# Mutating a nanobody against an AIG2-like protein

The target was a gamma-glutamylcyclotransferase AIG2-like domain-containing protein from Chloroflexota.

Target sequence: MRRRRAPREWVQHPIFVYGTLRPGQPNYGPFIGYYTVAILPALISGMTLYSLGAYPVMVESKGDSQVRGEVIILHPAAYYRVRLRLDQLEGCAPGEETGLYRRVKRQVKLINSSSEALVWCYLGNPEALAKYPHTPIPEGDWGVYLQEREISAKHD

Starting nanobody: QVQLVESGGGVVQAGGSLRLSCAASGSGVNIFLMAWYRQAPGNVRRLVAAITVADGSKNYEDSVRGRFTISRDNAENTVSLQMNSLKPEDTAIYYCNVVYRLKGSPVIKFSWGQGTQVTVSS

Structure prediction before any mutation:
Amino acid sequence: MRRRRAPREWVQHPIFVYGTLRPGQPNYGPFIGYYTVAILPALISGMTLYSLGAYPVMVESKGDSQVRGEVIILHPAAYYRVRLRLDQLEGCAPGEETGLYRRVKRQVKLINSSSEALVWCYLGNPEALAKYPHTPIPEGDWGVYLQEREISAKHD
Amino acid sequence: QVQLVESGGGVVQAGGSLRLSCAASGSGVNIFLMAWYRQAPGNVRRLVAAITVADGSKNYEDSVRGRFTISRDNAENTVSLQMNSLKPEDTAIYYCNVVYRLKGSPVIKFSWGQGTQVTVSS
């Protein structure tokens, strides 16, 4: 029997990152950076962002609140391996669940093209978040939040 | 549905140049990214270069940086790869790739060309 070759067209649900996995953040290089084909700036609506100090948690909310991040287009050959490692990092791997995050599919808007994309993201569980001290990030942007805190600390 | 037509492959001496071209066609598509990959015998397909449609940002594999240039025609969905200072190690089948969605669908798709052979001889 002859084996059929790989199809000319594949579907990939890319990963939307909004926290420590964003380009320029500590977990980008170790988990994502070598496998990145492209980075597409994006916004996800109906979400509220919170700081837990060292990292953020995004949860679903009512209204039009937005969270800023990037859609990462990954090399196809690395896609499933990277997703597995991110599940482990975010406490979503089977048998290793922490309960803080779950991996879900959501639509985001791509800033530069005004197109929508269906992506994987790590969404916070509100009940789990309630167990930790957390601070709202009204801007919905982890990078801006960190920069503003650094500026504030210098003036104090 | 996106159709891709590659051209420009061939045989060239080490130190020489080639220019690959890939035309993407299809109605009702929004292309986000165009790229070139290559595959040497016995190896996996690897990224060579990519260019985003919206802002023209480029990404190159380290081994080709400074020697290869990816470019896109602003008016057409055509991506080119200018390959200078070619080495025997660049011998591979080169595949055009687009990342796109169909209008009305948020699902991201990859589409591949059939490949064009590049052979760099000493």

The nanobody's CDR3 loop ran along target residues R8 to P14, pairing backbone with backbone, and reached target I73, A117 and L118. CDR1 and CDR2 met target T36 to A38 and the stretch from L110 to S115, while the framework covered target H75 and P76.

All structures and effects on binding came from computational prediction rather than measurement. Numbering is sequential along each chain, not by an antibody scheme. Each candidate carried one new nanobody mutation and was compared with the template, the best design so far.

## S105D

In the S105D variant, predicted recognition of the target improved over the starting design. Neither serine nor aspartate held a steady contact from this CDR3 position. Nanobody N30 gained a hydrogen bond to target S115, but the contacts did not explain how. This candidate became the template.

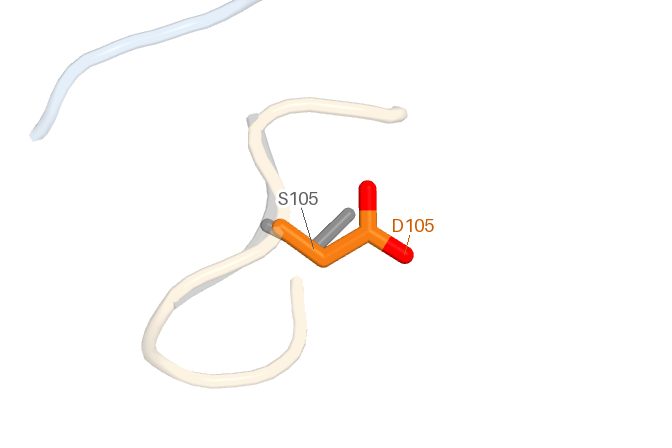
S105D, with no target residue close enough to draw; close-ups show the old side chain in gray, the new in orange and target residues in blue. Dashes in these pictures mark polar contacts in a single prediction; the text counts only contacts that most of the models share.

## F110D

The predicted verdict on F110D was strongly destabilizing for binding. In CDR3, F110 had paired with the backbone of target W10 and packed against target W10, Q12, I73 and P76. Aspartate yielded no reliable pose, perhaps because this partly nonpolar patch accommodated a charge poorly.

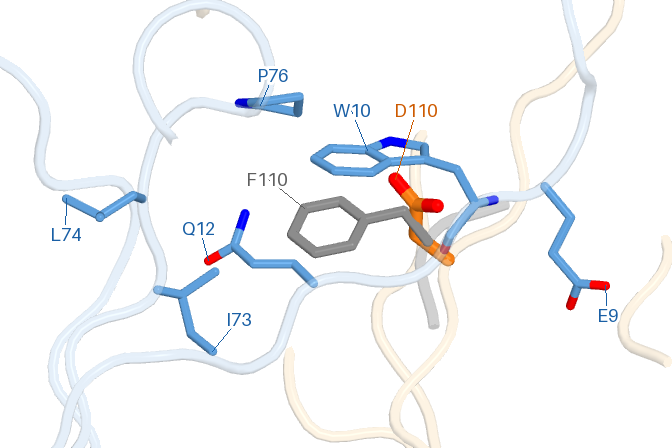
F110D overlaid on the template's pose, near target W10, Q12, I73 and P76.

## A50Y

The A50Y variant's affinity was estimated to be far lower than the template's. The CDR2 alanine had only grazed target V37, and with tyrosine the complex could not be placed confidently. There was probably no room for the ring.

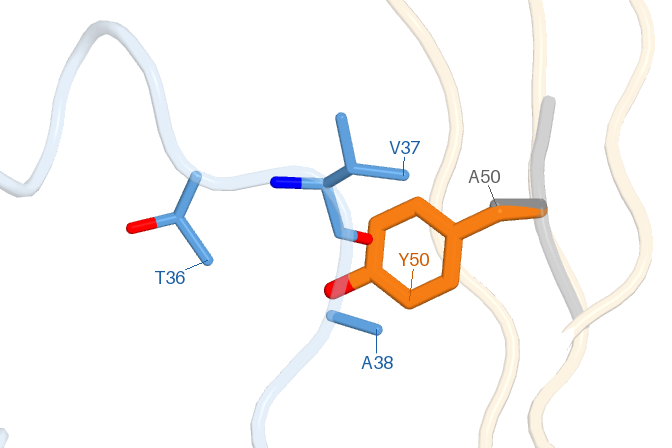
A50Y overlaid on the template's pose, near target T36, V37 and A38.

## T52V

Compared with the template, T52V produced tighter predicted binding. Both side chains packed on target L40 from CDR2. Valine replaces threonine's hydroxyl with a methyl group, which plausibly suited the leucine better. Nanobody A54 also gained contact with target S113, while nanobody F110 lost target P76. The mutation was carried forward.

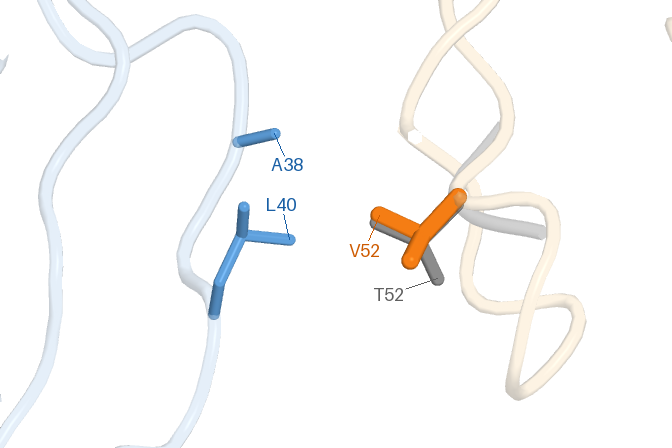
T52V beside target A38 and L40.

## V107I

With V107I, predicted binding suffered badly. Isoleucine still packed on target V11, as the CDR3 valine had, but nanobody F110 traded its packing on target W10 for P76. The extra carbon may have nudged a closely fitted loop.

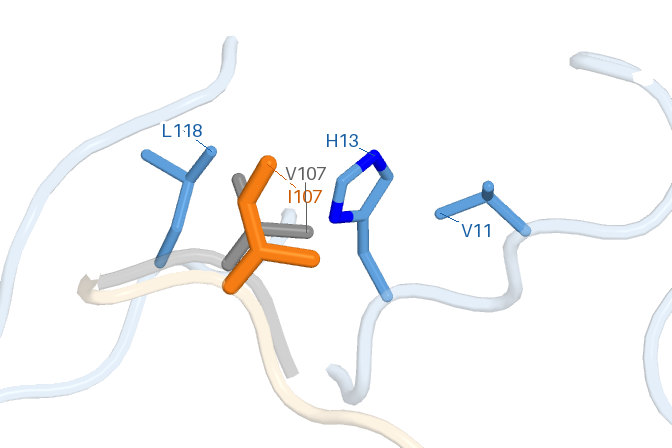
V107I among target V11, H13 and L118.

## V107F

In the V107F variant, predicted recognition was far poorer than in the template. Valine's contact with target V11 gave way to no dependable pose. Together with isoleucine, this suggested little tolerance for added bulk.

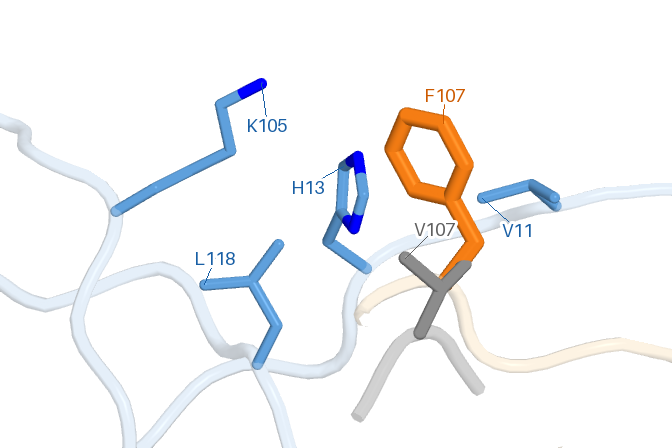
V107F overlaid on the template's pose, near target V11, H13 and L118.

## Y100I

Y100I was judged strongly destabilizing for the modelled complex. The CDR3 tyrosine had hydrogen-bonded to target E9, which isoleucine, lacking a polar group, scarcely reached. Nanobody K109 gained a salt bridge to E9, and nanobody I108 a backbone bond to target Q12, but these apparently could not compensate.

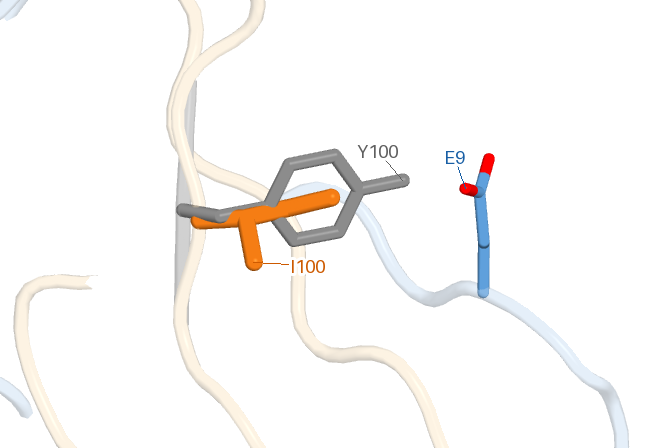
Y100I beside target E9.

## N59Q

Estimated affinity for the N59Q variant fell far below the template's. From CDR2, asparagine had hydrogen-bonded to the backbone of target T36 and V37, whereas glutamine kept only T36. One extra methylene probably put the amide out of register.

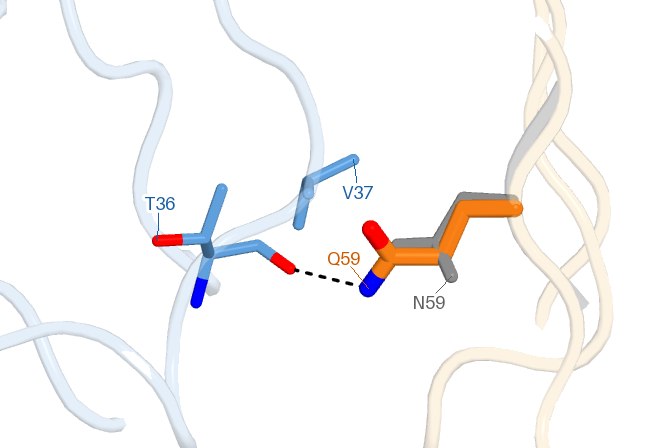
N59Q beside target T36 and V37.

## F110L

Relative to the template, F110L gave looser predicted binding. Leucine kept the backbone bond to target W10 and the packing on target Q12, and it picked up target P76, but it stopped packing on W10 and I73. A new salt bridge from nanobody K109 to target E9 accompanied the change. Being hydrophobic was apparently not enough here.

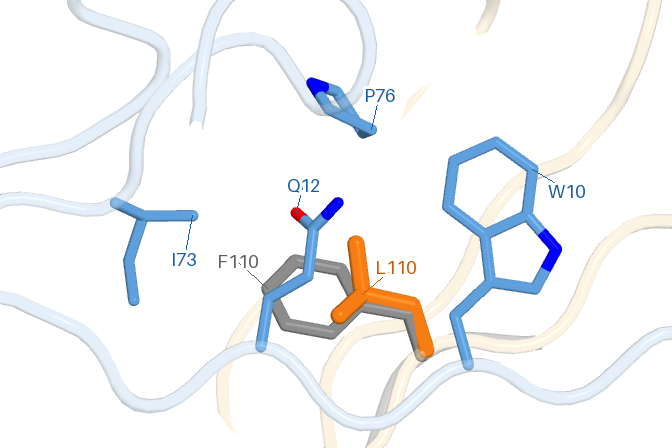
F110L among target W10, Q12, I73 and P76.

## I108R

As for I108R, modelled binding suffered severely. The CDR3 isoleucine had packed on target P14 and A117. The candidate adopted a different pose, with arginine against target Y55 and L89 and salt-bridged to target E90. The original nonpolar contact likely could not accept a long, charged side chain.

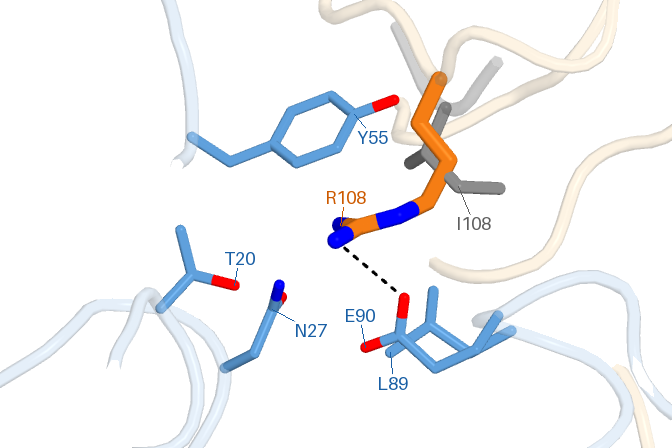
I108R near target Y55, L89 and E90, with the old binder overlaid on the new pose.

## I108E

Predicted recognition was much poorer in the I108E variant than in the template. Isoleucine's packing on target P14 and A117 was replaced by no credible pose. Both charges had fared badly, pointing to a need for hydrophobic contact.

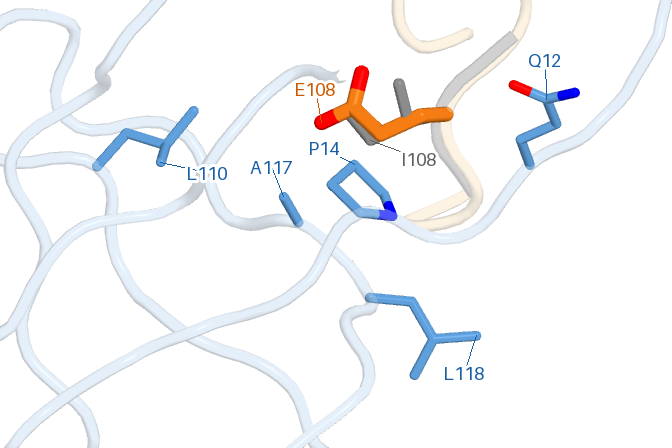
I108E overlaid on the template's pose, near target P14 and A117.

## N30E

The computed verdict on N30E was stabilizing for binding. Like asparagine, glutamate hydrogen-bonded to target S115 from CDR1. A carboxylate may accept that bond more strongly, although the unchanged contacts could not establish this. This candidate became the template.

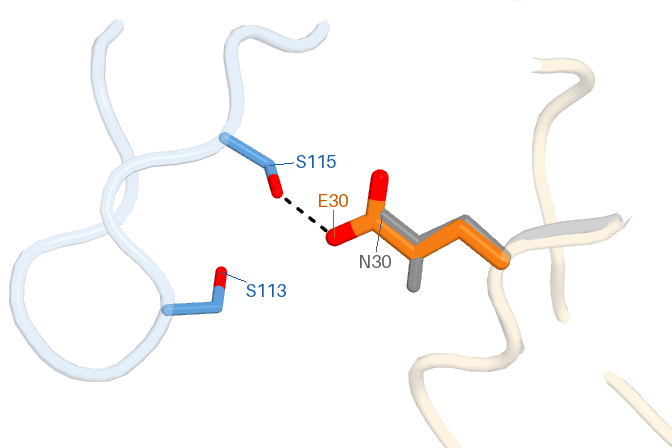
N30E beside target S113 and S115.

## F110Q

The F110Q variant's affinity was estimated to be close to the template's. Glutamine retained the backbone bond to target W10 but none of phenylalanine's packing on target W10, Q12 and I73. The ring therefore seemed dispensable, and the contacts did not explain why glutamine was tolerated when leucine was not. The template kept F110.

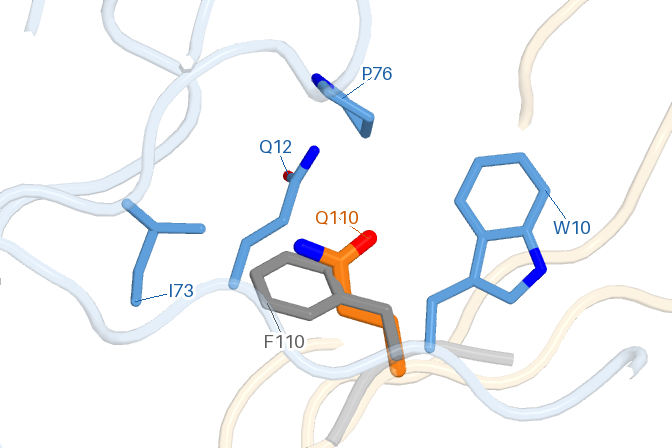
F110Q among target W10, Q12, I73 and P76.

## P106Q

Against the template, P106Q produced far looser predicted binding. Glutamine preserved the CDR3 proline's packing on target Q107, A117 and L118 and its backbone bond to L118, even adding a hydrogen bond to target Q107. However, nanobody R101 lost its bond to the backbone of target E116, and nanobody W112 its packing on target W10. Proline's rigidity may have organized the whole loop.

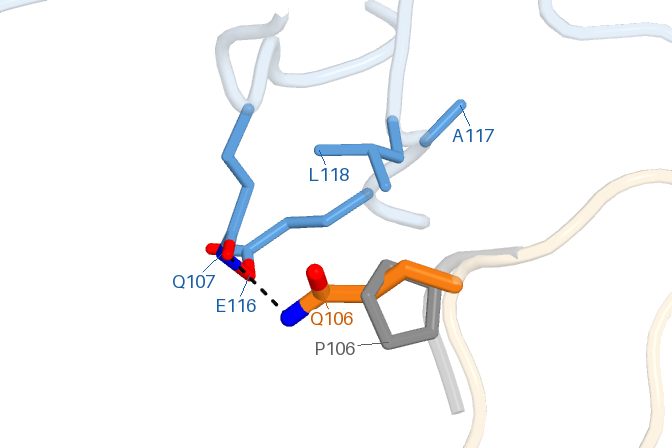
P106Q beside target Q107, E116, A117 and L118.

## N59G

With N59G, computed binding suffered heavily. Glycine has no side chain to bond with the backbone of target T36 and V37, and no trustworthy pose emerged. Alongside glutamine, this suggested that both the amide and its reach mattered.

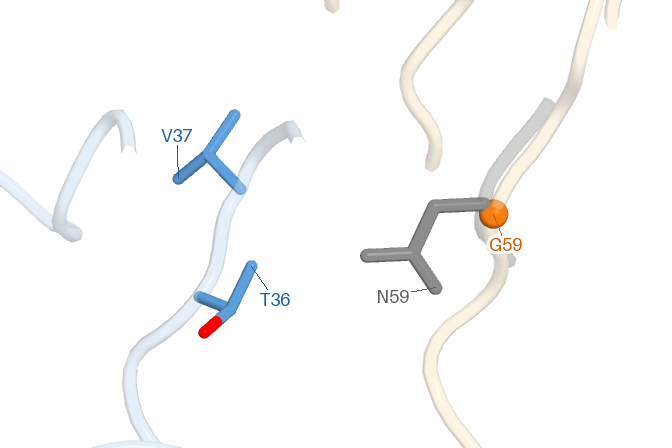
N59G overlaid on the template's pose, near target T36 and V37.

## F32Y

In the F32Y variant, predicted recognition was poorer than in the template. The CDR1 ring still packed on target L110 and S115. Tyrosine gained a hydrogen bond to the backbone of target E116 while nanobody R101 lost its own, so the hydroxyl may simply have displaced an existing partner.

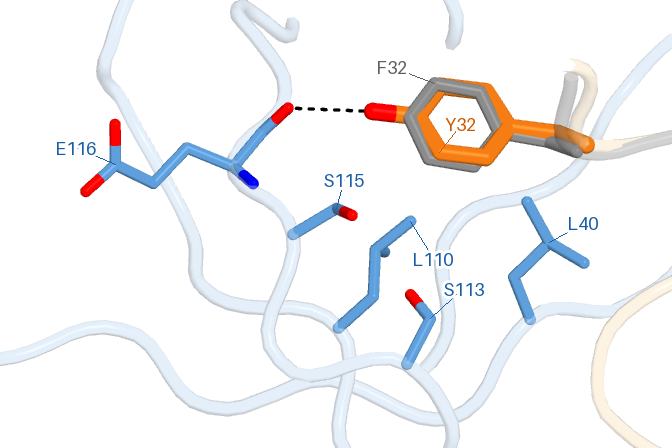
F32Y beside target L110, S115 and E116.

## V107F on the E30 template

Repeated with N30E in place, V107F was predicted to be strongly destabilizing for binding. Where valine had packed on target V11, phenylalanine again gave no reliable pose, consistent with crowding.

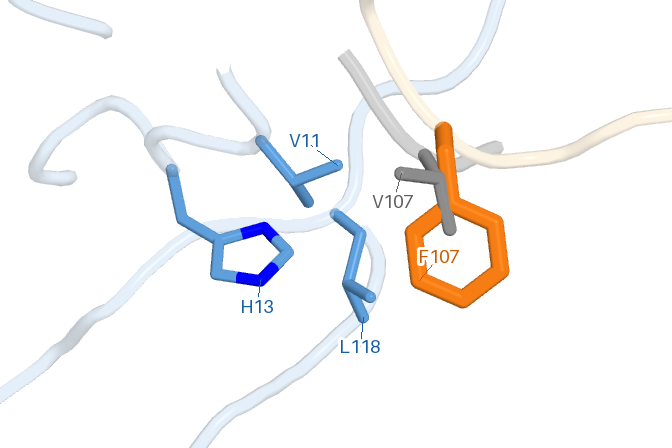
V107F among target V11, H13 and L118.

## What the target wants from a binder

The best design combined S105D, T52V and N30E. Its predicted binding was far better than the starting nanobody's, and its interface was modelled with confidence.

Final nanobody: QVQLVESGGGVVQAGGSLRLSCAASGSGVEIFLMAWYRQAPGNVRRLVAAIVVADGSKNYEDSVRGRFTISRDNAENTVSLQMNSLKPEDTAIYYCNVVYRLKGDPVIKFSWGQGTQVTVSS

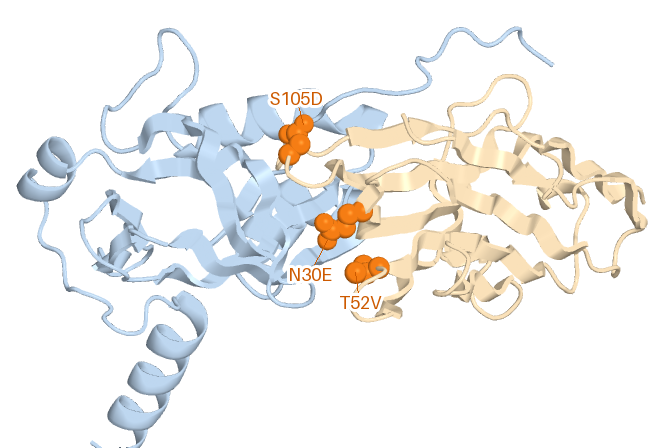
The final complex, with the target in pale blue, the nanobody in pale orange and side chains differing from the start as orange spheres.

The predictions favored a closely fitted CDR3, with backbone bonds to target R8, W10 and L118. On the nanobody, they favored proline at 106, a compact valine at 107 against target V11, hydrophobic isoleucine at 108 against target P14 and A117, and tyrosine at 100 bonding to target E9. Position 110 accepted phenylalanine or glutamine, and aspartate was preferred at 105 without a steady contact.

In the other nanobody loops, they favored asparagine at 59 for the backbone of target T36 and V37, valine at 52 against target L40, phenylalanine at 32 against target L110, and glutamate at 30 for target S115.

They disfavored added bulk at nanobody positions 50 and 107, charge at 108, aspartate or leucine at 110, and a longer or missing side chain at 59. New hydrogen bonds, as at 32 and 106, brought no predicted benefit when existing contacts were lost alongside them.